The target was a putative transcriptional repressor from Streptococcus.

Target sequence: MFDHERLKNRRLALNLRPKDIYVILGVTKATYANWESGARVPQEHDIKKLEMIFDVEEDYFIDKTHIVEVFPKLSDTNKRLVETYAHDLYLQQLESER

Starting nanobody (VHH) sequence, numbered sequentially: QVQLQESGGGLVQAGGSLRLSCTASGRGFSEFSMGWFRQAPGKDREFVAAISSKGRIVDNAGSVKGRFTISRDNAKNTVYLQMNSLKPEDTAVYYCAAWRVRYDSGGGLLYYWGQGTQVTVSS

Predicted structure:
């Protein structure tokens, strides 16, 4: 899952303006702003450009712990456990909301 | 300070090939990422391809997919763009760029642009 907060934090840590990034990328100010806010997710090739510009390792902006990244890698047994636990939590949430 | 000079532009027929070169003057070429951008009349500047200081390559998979190859020769302070299977839509001014992150106090991004070289692809 693309980590938009890590993108913004890396830019701020390097003391860069958004313009310093979107000019090199050749994207609009609005497009880049949407990536940093999380309103839109950049495509894979744009993520690779960001990695190059920020001088970071591959997948630096990917949250590898996100359920979207982890769930497909689980065994069938563990997938079932996660699904069951998530359903139980949802039912508990509905009860507390009445 | 880095100065970038493009060469190799010109007129070529559709289906043809052309190789652009960009030579950097100044110190530390091997520390820079290098890239090619293009701007057609009336359009915004478009990313074409880049190669990192470590040799990692990124290209614009949509518009140039499989037709353009970027490479660098650190001994000659030069980055190349090999353009094959050229189409009239590739007609543009092609710009070389160099950039790296500053890690000293103040931070920032050092980046430099060349003056551009015209590529014209006739049908």
């Amino acid at each position: 899952m693309f980590d938009h907060e890590r993108l913004k934090n890396r830019r701020l840590a390097l003391n860069l303006r958004p313009k310093d990034i979107y000019v090199i990328l050749g994207v609009t100010k609005a497009t880049y702003a949407n990536w940093e806010s999380g309103a839109r997710v950049p495509q894979e090739h744009d993520i690779k450009k960001l990695e190059m510009i920020f001088d970071v390792e591959e997948d630096y902006f990917i949250d590898k712990t996100h359920i979207v990244e982890v769930f497909p890698k689980l065994s069938d047994t563990n997938k079932r456990l996660v699904e069951t636990y998530a359903h139980d939590l949802y039912l508990q949430q509905l009860e507390s909301e009445r | 300070q880095v100065q970038l000079q493009e060469s190799g532009g010109g007129l070529v027929q559709a289906g043809g090939s052309l190789r652009l070169s960009c030579t950097a003057s100044g110190r530390g070429f091997s520390e820079f990422s290098m890239g090619w951008f293009r701007q057609a009349p009336g359009k915004d500047r478009e990313f074409v391809a880049a190669i990192s200081s470590k040799g990692r390559i990124v290209d614009n998979a949509g518009s140039v997919k499989g037709r353009f190859t970027i490479s660098r020769d650190n001994a000659k302070n030069t980055v190349y763009l090999q353009m094959n299977s050229l189409k009239p839509e590739d007609t543009a001014v092609y710009y070389c760029a160099a950039w790296r992150v500053r890690y000293d106090s103040g931070g920032g991004l050092l980046y430099y642009w060349g003056q551009g070289t015209q590529v014209t692809v006739s049908s």

All structures and binding effects described here were predicted by computation, not measured.

## Mutant 1: A50S

The binder mutation A50S, in CDR2, was predicted to impair binding. A50 had rested against target M52, and the mutant could not be placed on the target with confidence. A hydroxyl may be poorly suited to this nonpolar contact. The starting sequence remained the working design.

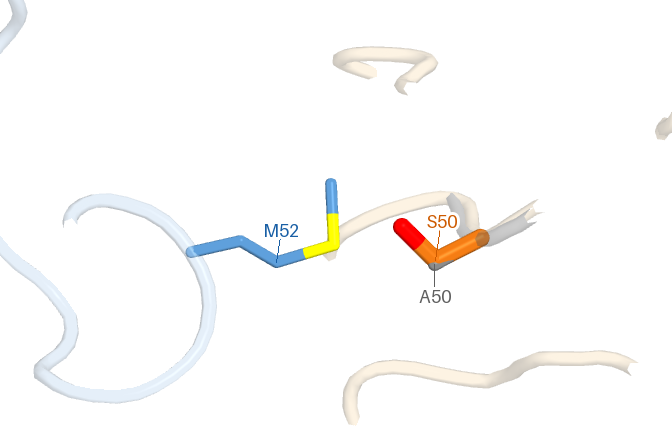
A50S near target M52, with the mutant overlaid on the earlier pose (old side chain gray, new side chain orange, target residues blue). Each close-up shows one of several predicted models, with close polar atoms joined by dashes; only those that persist from model to model count as bonds in the text.

## Mutant 2: S53E

S53E, also in CDR2, left predicted binding about the same and was not kept. Serine had made no consistent contact, whereas glutamate brought a negative charge close to target D55. Any repulsion was apparently small, perhaps because water screened it.

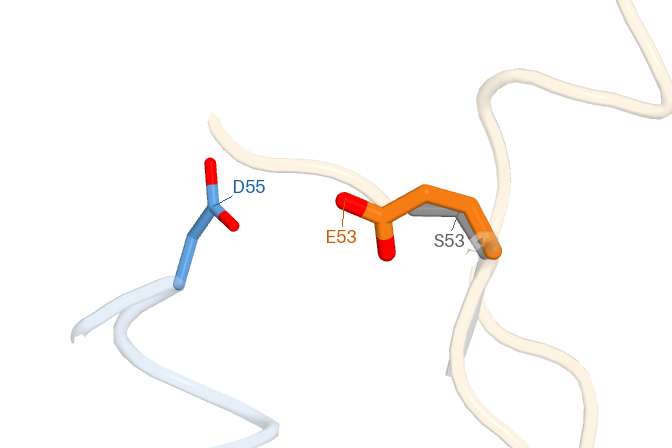
S53E with target D55.

## Mutant 3: S33V

With S33V in CDR1, the nanobody was predicted to bind more tightly. Serine had only grazed target M52, while valine packed against both M52 and D55. The added nonpolar bulk probably filled this space better, outweighing the loss of binder F37's contact with target I24 and binder Y103's hydrogen bond to D55. This mutant became the working design.

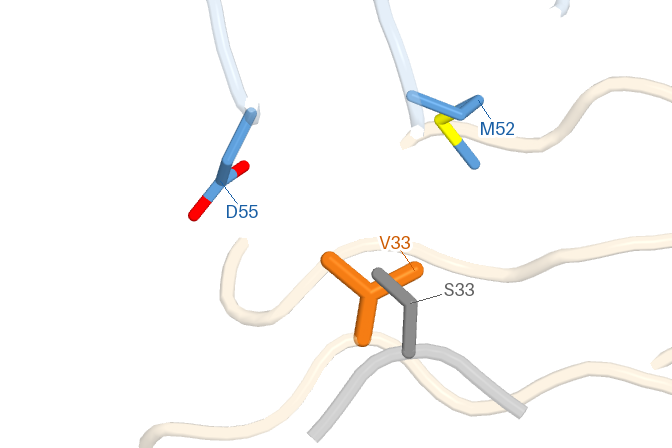
S33V beside target M52 and D55.

## Mutant 4: W99F

The CDR3 mutant W99F scored below the working design and was set aside. Tryptophan had packed against target I53, and no reliable pose emerged with phenylalanine. The smaller ring may have covered this hydrophobic surface less well.

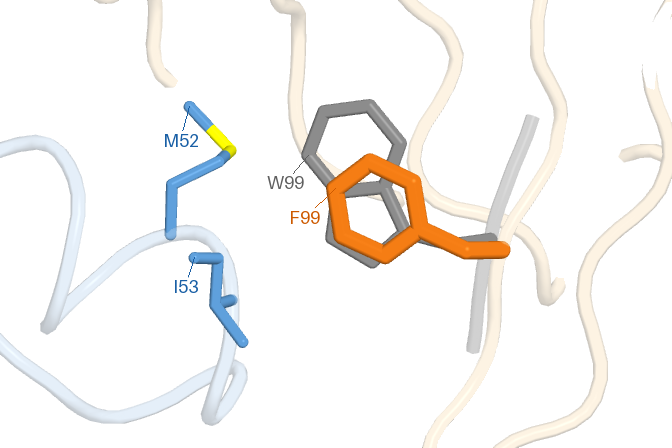
W99F with target M52 and I53.

## Mutant 5: V101P

V101P, in CDR3, was predicted to improve binding. Valine had contacted only target L14, whereas proline reached L14, F54 and D55. Nearby, binder W99 gained a hydrogen bond to the backbone of target I53, and binder Y103 gained packing against target R10 and a hydrogen bond to the backbone of F54. Proline restricts the main chain and may have held the loop in a shape that suited all three residues. It joined S33V in the working design.

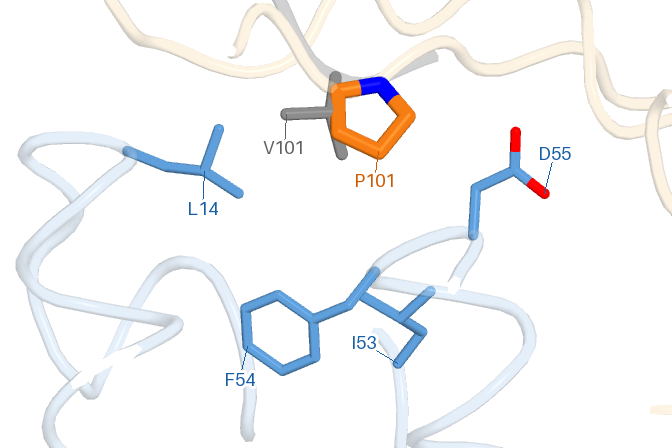
V101P among target L14, I53, F54 and D55.

## Mutant 6: W99F

Repeated with P101 in place, W99F was predicted to bind much more weakly. W99 now packed against target M52 and I53 and hydrogen-bonded to the backbone of both. The mutant again lacked a dependable pose and was dropped. Phenylalanine has neither the size nor the ring NH of tryptophan, and the larger penalty suggested that W99 had become more important in this loop.

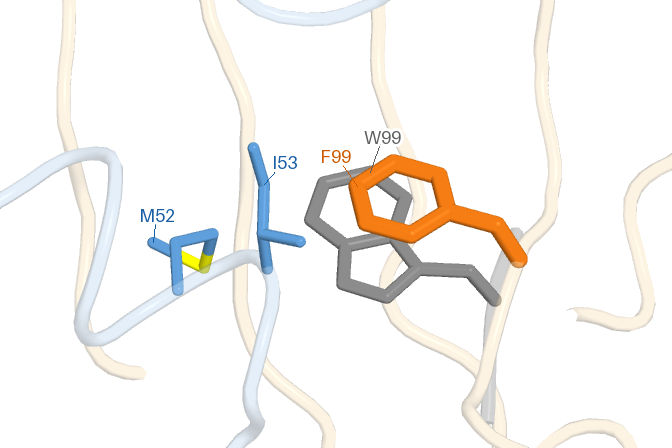
W99F in the P101 background, with target M52 and I53.

## Mutant 7: G108T

The CDR3 mutation G108T was predicted to be very harmful, so glycine stayed. G108 had formed a backbone-to-backbone hydrogen bond with target L14, while threonine merely brushed target L16. Binder Y103 also lost its bond to target F54, although binder V33 regained a contact with target M52 that had lapsed in the working design. A side chain branched so near the backbone may have distorted the loop.

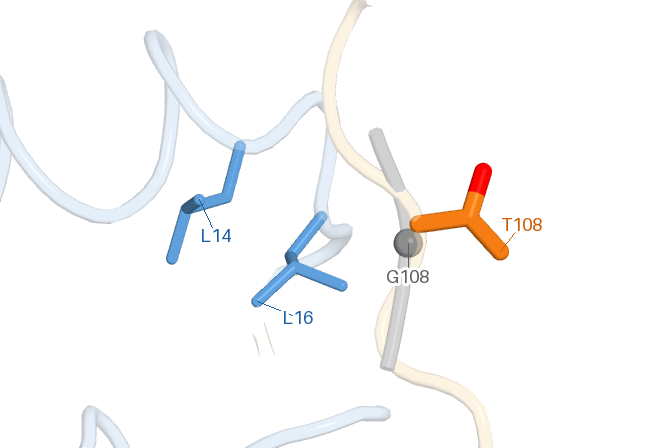
G108T near target L14 and L16.

## Mutant 8: Y111F

Y111F, in CDR3, scored far above the working design and was carried forward with S33V and V101P. Both rings packed against target I24, so the contacts did not explain the gain. One possibility is that removing the hydroxyl avoided the cost of partly burying a polar group beside isoleucine.

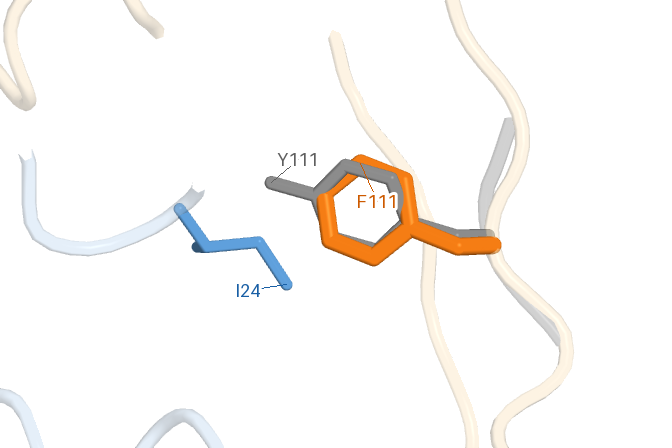
Y111F with target I24.

## Mutant 9: V33I

V33I was inferior by the score and was not adopted. In the working design, valine packed against target D55, and isoleucine touched target M52 as well. The added contact did not account for the decline, though the extra carbon may have crowded a site that valine already filled.

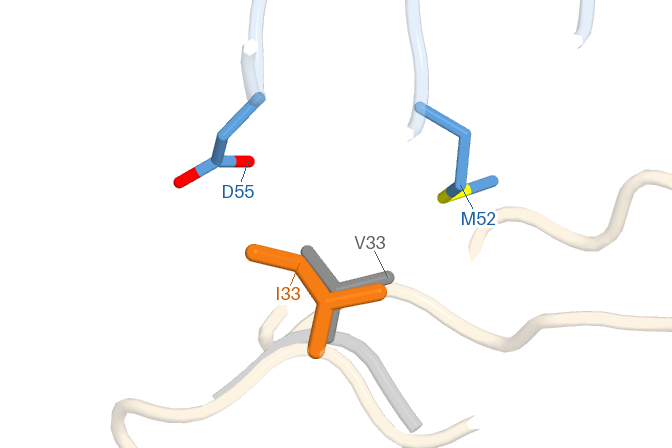
V33I beside target M52 and D55.

## Mutant 10: F111G

F111G was predicted to impair binding severely, and F111 was retained. Its ring had lain against target I24, whereas glycine made no lasting contact. Loss of this hydrophobic packing was the likely cause, possibly compounded by a more flexible backbone.

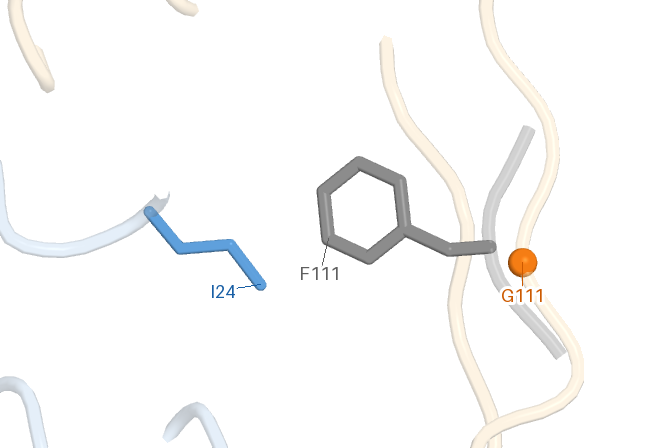
F111G near target I24.

## Mutant 11: R56I

The CDR2 mutant R56I scored far below the working design and was discarded. Despite lying near the positive charge of target K48, arginine had engaged three target residues, forming a salt bridge with E51, hydrogen-bonding to the backbone of V56 and packing against E58. Isoleucine only skimmed target M52. This acidic patch appeared to favor a long, positively charged hydrogen-bond donor.

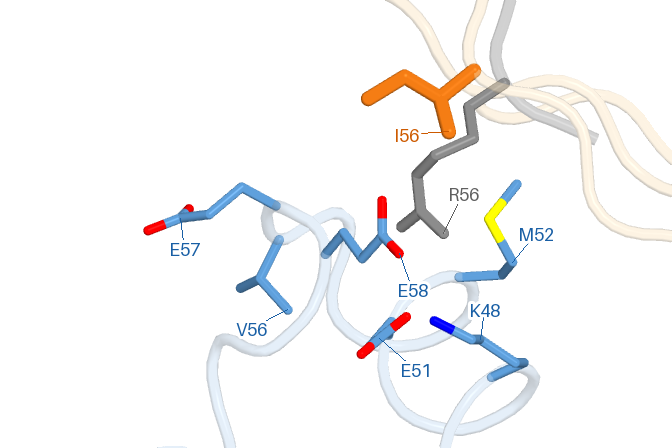
R56I with target K48, E51, M52, V56, E57 and E58.

## Mutant 12: Y103N

With Y103N in CDR3, the nanobody was predicted to bind more weakly. Tyrosine had packed against target R10 and L14 and hydrogen-bonded to the backbone of target F54. Asparagine held no stable contact, and binder P101 also lost its packing against F54. Although it can form hydrogen bonds, asparagine was probably too short to reach these partners. Y103 was kept.

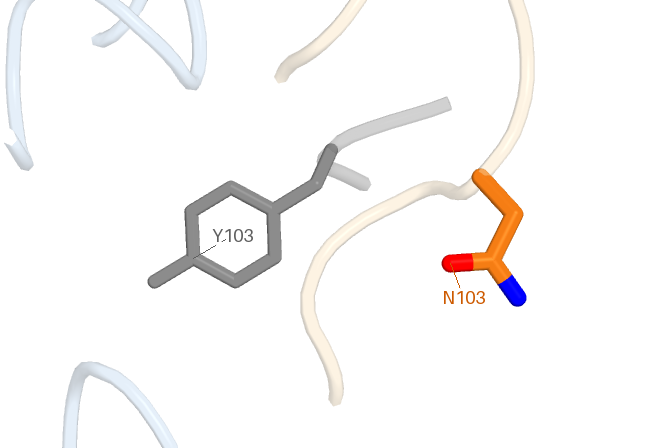
Y103N, with the earlier binder overlaid on the new pose and no target residue close enough to draw.

## Mutant 13: G108S

G108S was predicted to be harmless but offered no clear gain, so the working design was unchanged. The backbone hydrogen bond to target L14 gave way to a marginal contact. However, binder Y103 gained packing against target A13, and the backbone of binder G107 gained a hydrogen bond to target N15, which may have compensated. Unlike threonine, serine also preserved the bond between Y103 and target F54.

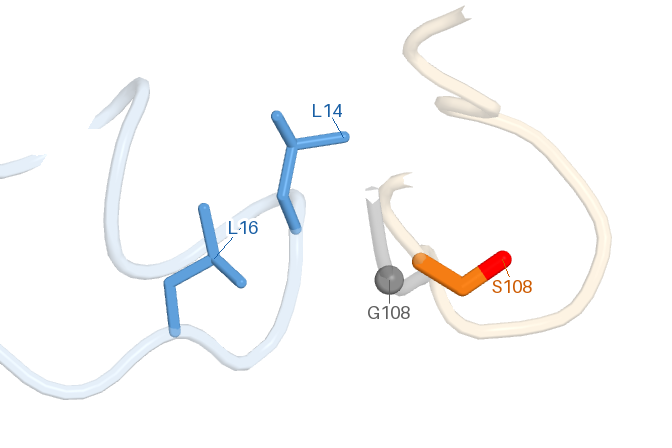
G108S near target L14 and L16.

## Mutant 14: V33D

By the score, V33D was greatly inferior, and valine was retained. Aspartate gave up the packing against target D55, scarcely reached target M52, and shifted the pose. Binder W99 lost its hydrogen bonds to target M52 and I53, and binder R56 lost contact with target E58. New interactions did not make up the difference: binder K54 formed a salt bridge with D55, W99 met target I24, and binder G108 made a backbone hydrogen bond with target N15. Repulsion between the introduced aspartate and D55 plausibly drove the rearrangement.

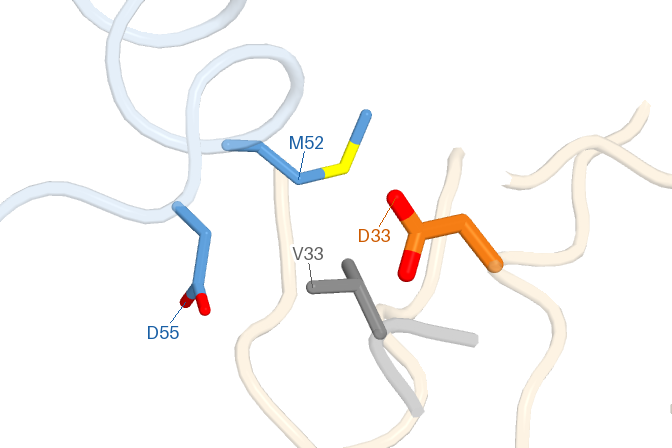
V33D with target M52 and D55.

## Mutant 15: F111Q

F111Q was predicted to be harmful and was not kept. Glutamine made only glancing contact with target I24, where phenylalanine had packed. The penalty was smaller than with glycine, consistent with a polar side chain replacing a little of what the nonpolar ring supplied.

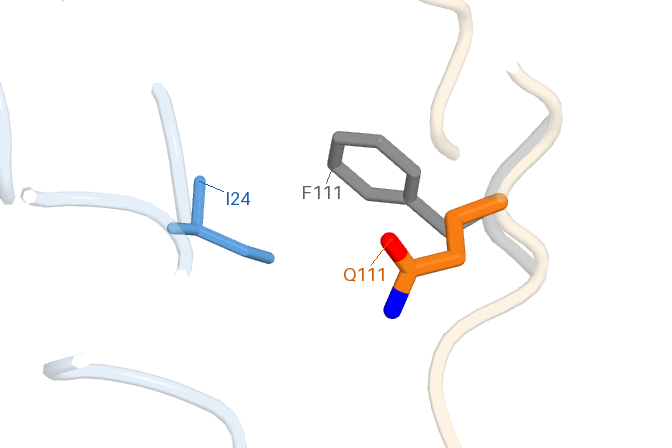
F111Q beside target I24.

## Mutant 16: P101R

P101R scored below the working design, which kept its proline. Packing against target L14, F54 and D55 dwindled to a slight contact with L14. Binder Y103 also lost its packing against target R10 and L14 and its hydrogen bond to F54. These losses supported the inference that proline helped to position its neighbors.

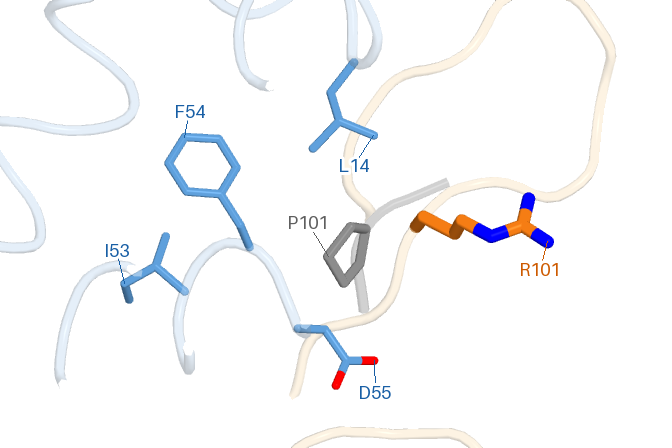
P101R among target L14, I53, F54 and D55.

## Mutant 17: G108P

The G108P mutant was predicted to bind far more weakly and was rejected. Proline, which has no backbone NH, lost the hydrogen bond to target L14 and only grazed target N15. Serine had lost that bond without penalty, so this loss alone seemed an insufficient explanation. Proline and threonine both also broke the bond from binder Y103 to target F54, suggesting that more constrained residues here disturbed the wider loop.

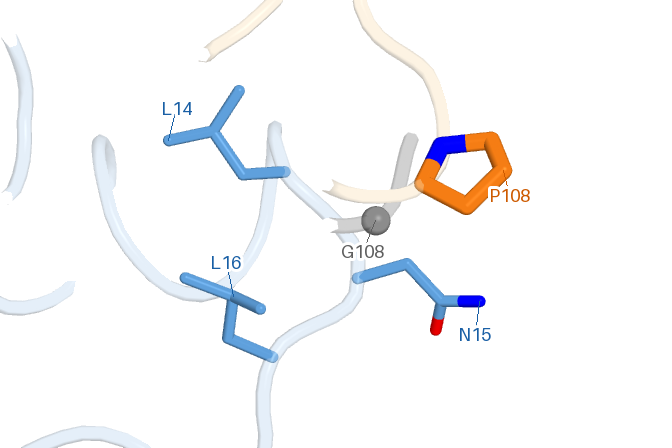
G108P with target L14, N15 and L16.

## Final design

The best design combined S33V, V101P and Y111F and was predicted to bind much more tightly than the starting nanobody, with a confidently modelled interface.

Final sequence: QVQLQESGGGLVQAGGSLRLSCTASGRGFSEFVMGWFRQAPGKDREFVAAISSKGRIVDNAGSVKGRFTISRDNAKNTVYLQMNSLKPEDTAVYYCAAWRPRYDSGGGLLFYWGQGTQVTVSS

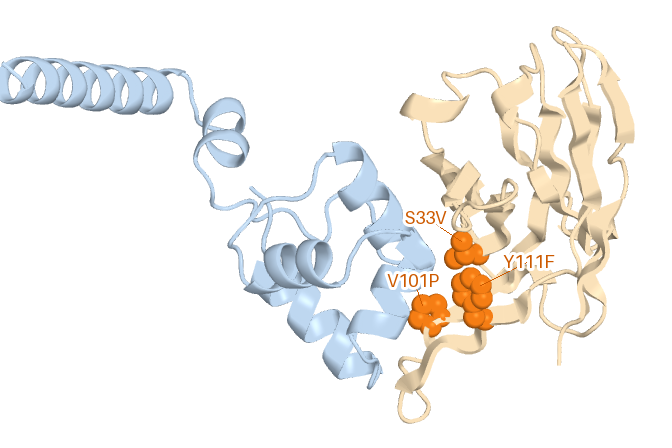
The final complex, with the target pale blue, the binder pale orange and the side chains changed by S33V, V101P and Y111F as orange spheres.

## What the target wants from a binder

The predictions favored close, largely nonpolar packing around target M52, I53, F54 and L14, supported by hydrogen bonds to the target backbone. In the binder, this meant tryptophan at 99 and tyrosine at 103 for both packing and hydrogen bonding, with proline at 101 probably shaping the loop between them. Compact nonpolar residues suited positions 33 (valine) and 50 (alanine). Target I24 was best matched by phenylalanine at binder position 111, and the acidic patch around target E51 and E58 by arginine at 56. Binder F37, F47, S52, V58, G106 and L109 also made contacts but were never varied.

The predictions disfavored smaller side chains at binder positions 99 and 103, arginine at 101, a hydroxyl at 50, and isoleucine in place of the charge at 56. They also argued against extra bulk or negative charge at 33, and against added polarity or loss of the ring at 111. Position 108 accepted glycine or serine, but the more restrictive threonine and proline carried large predicted penalties.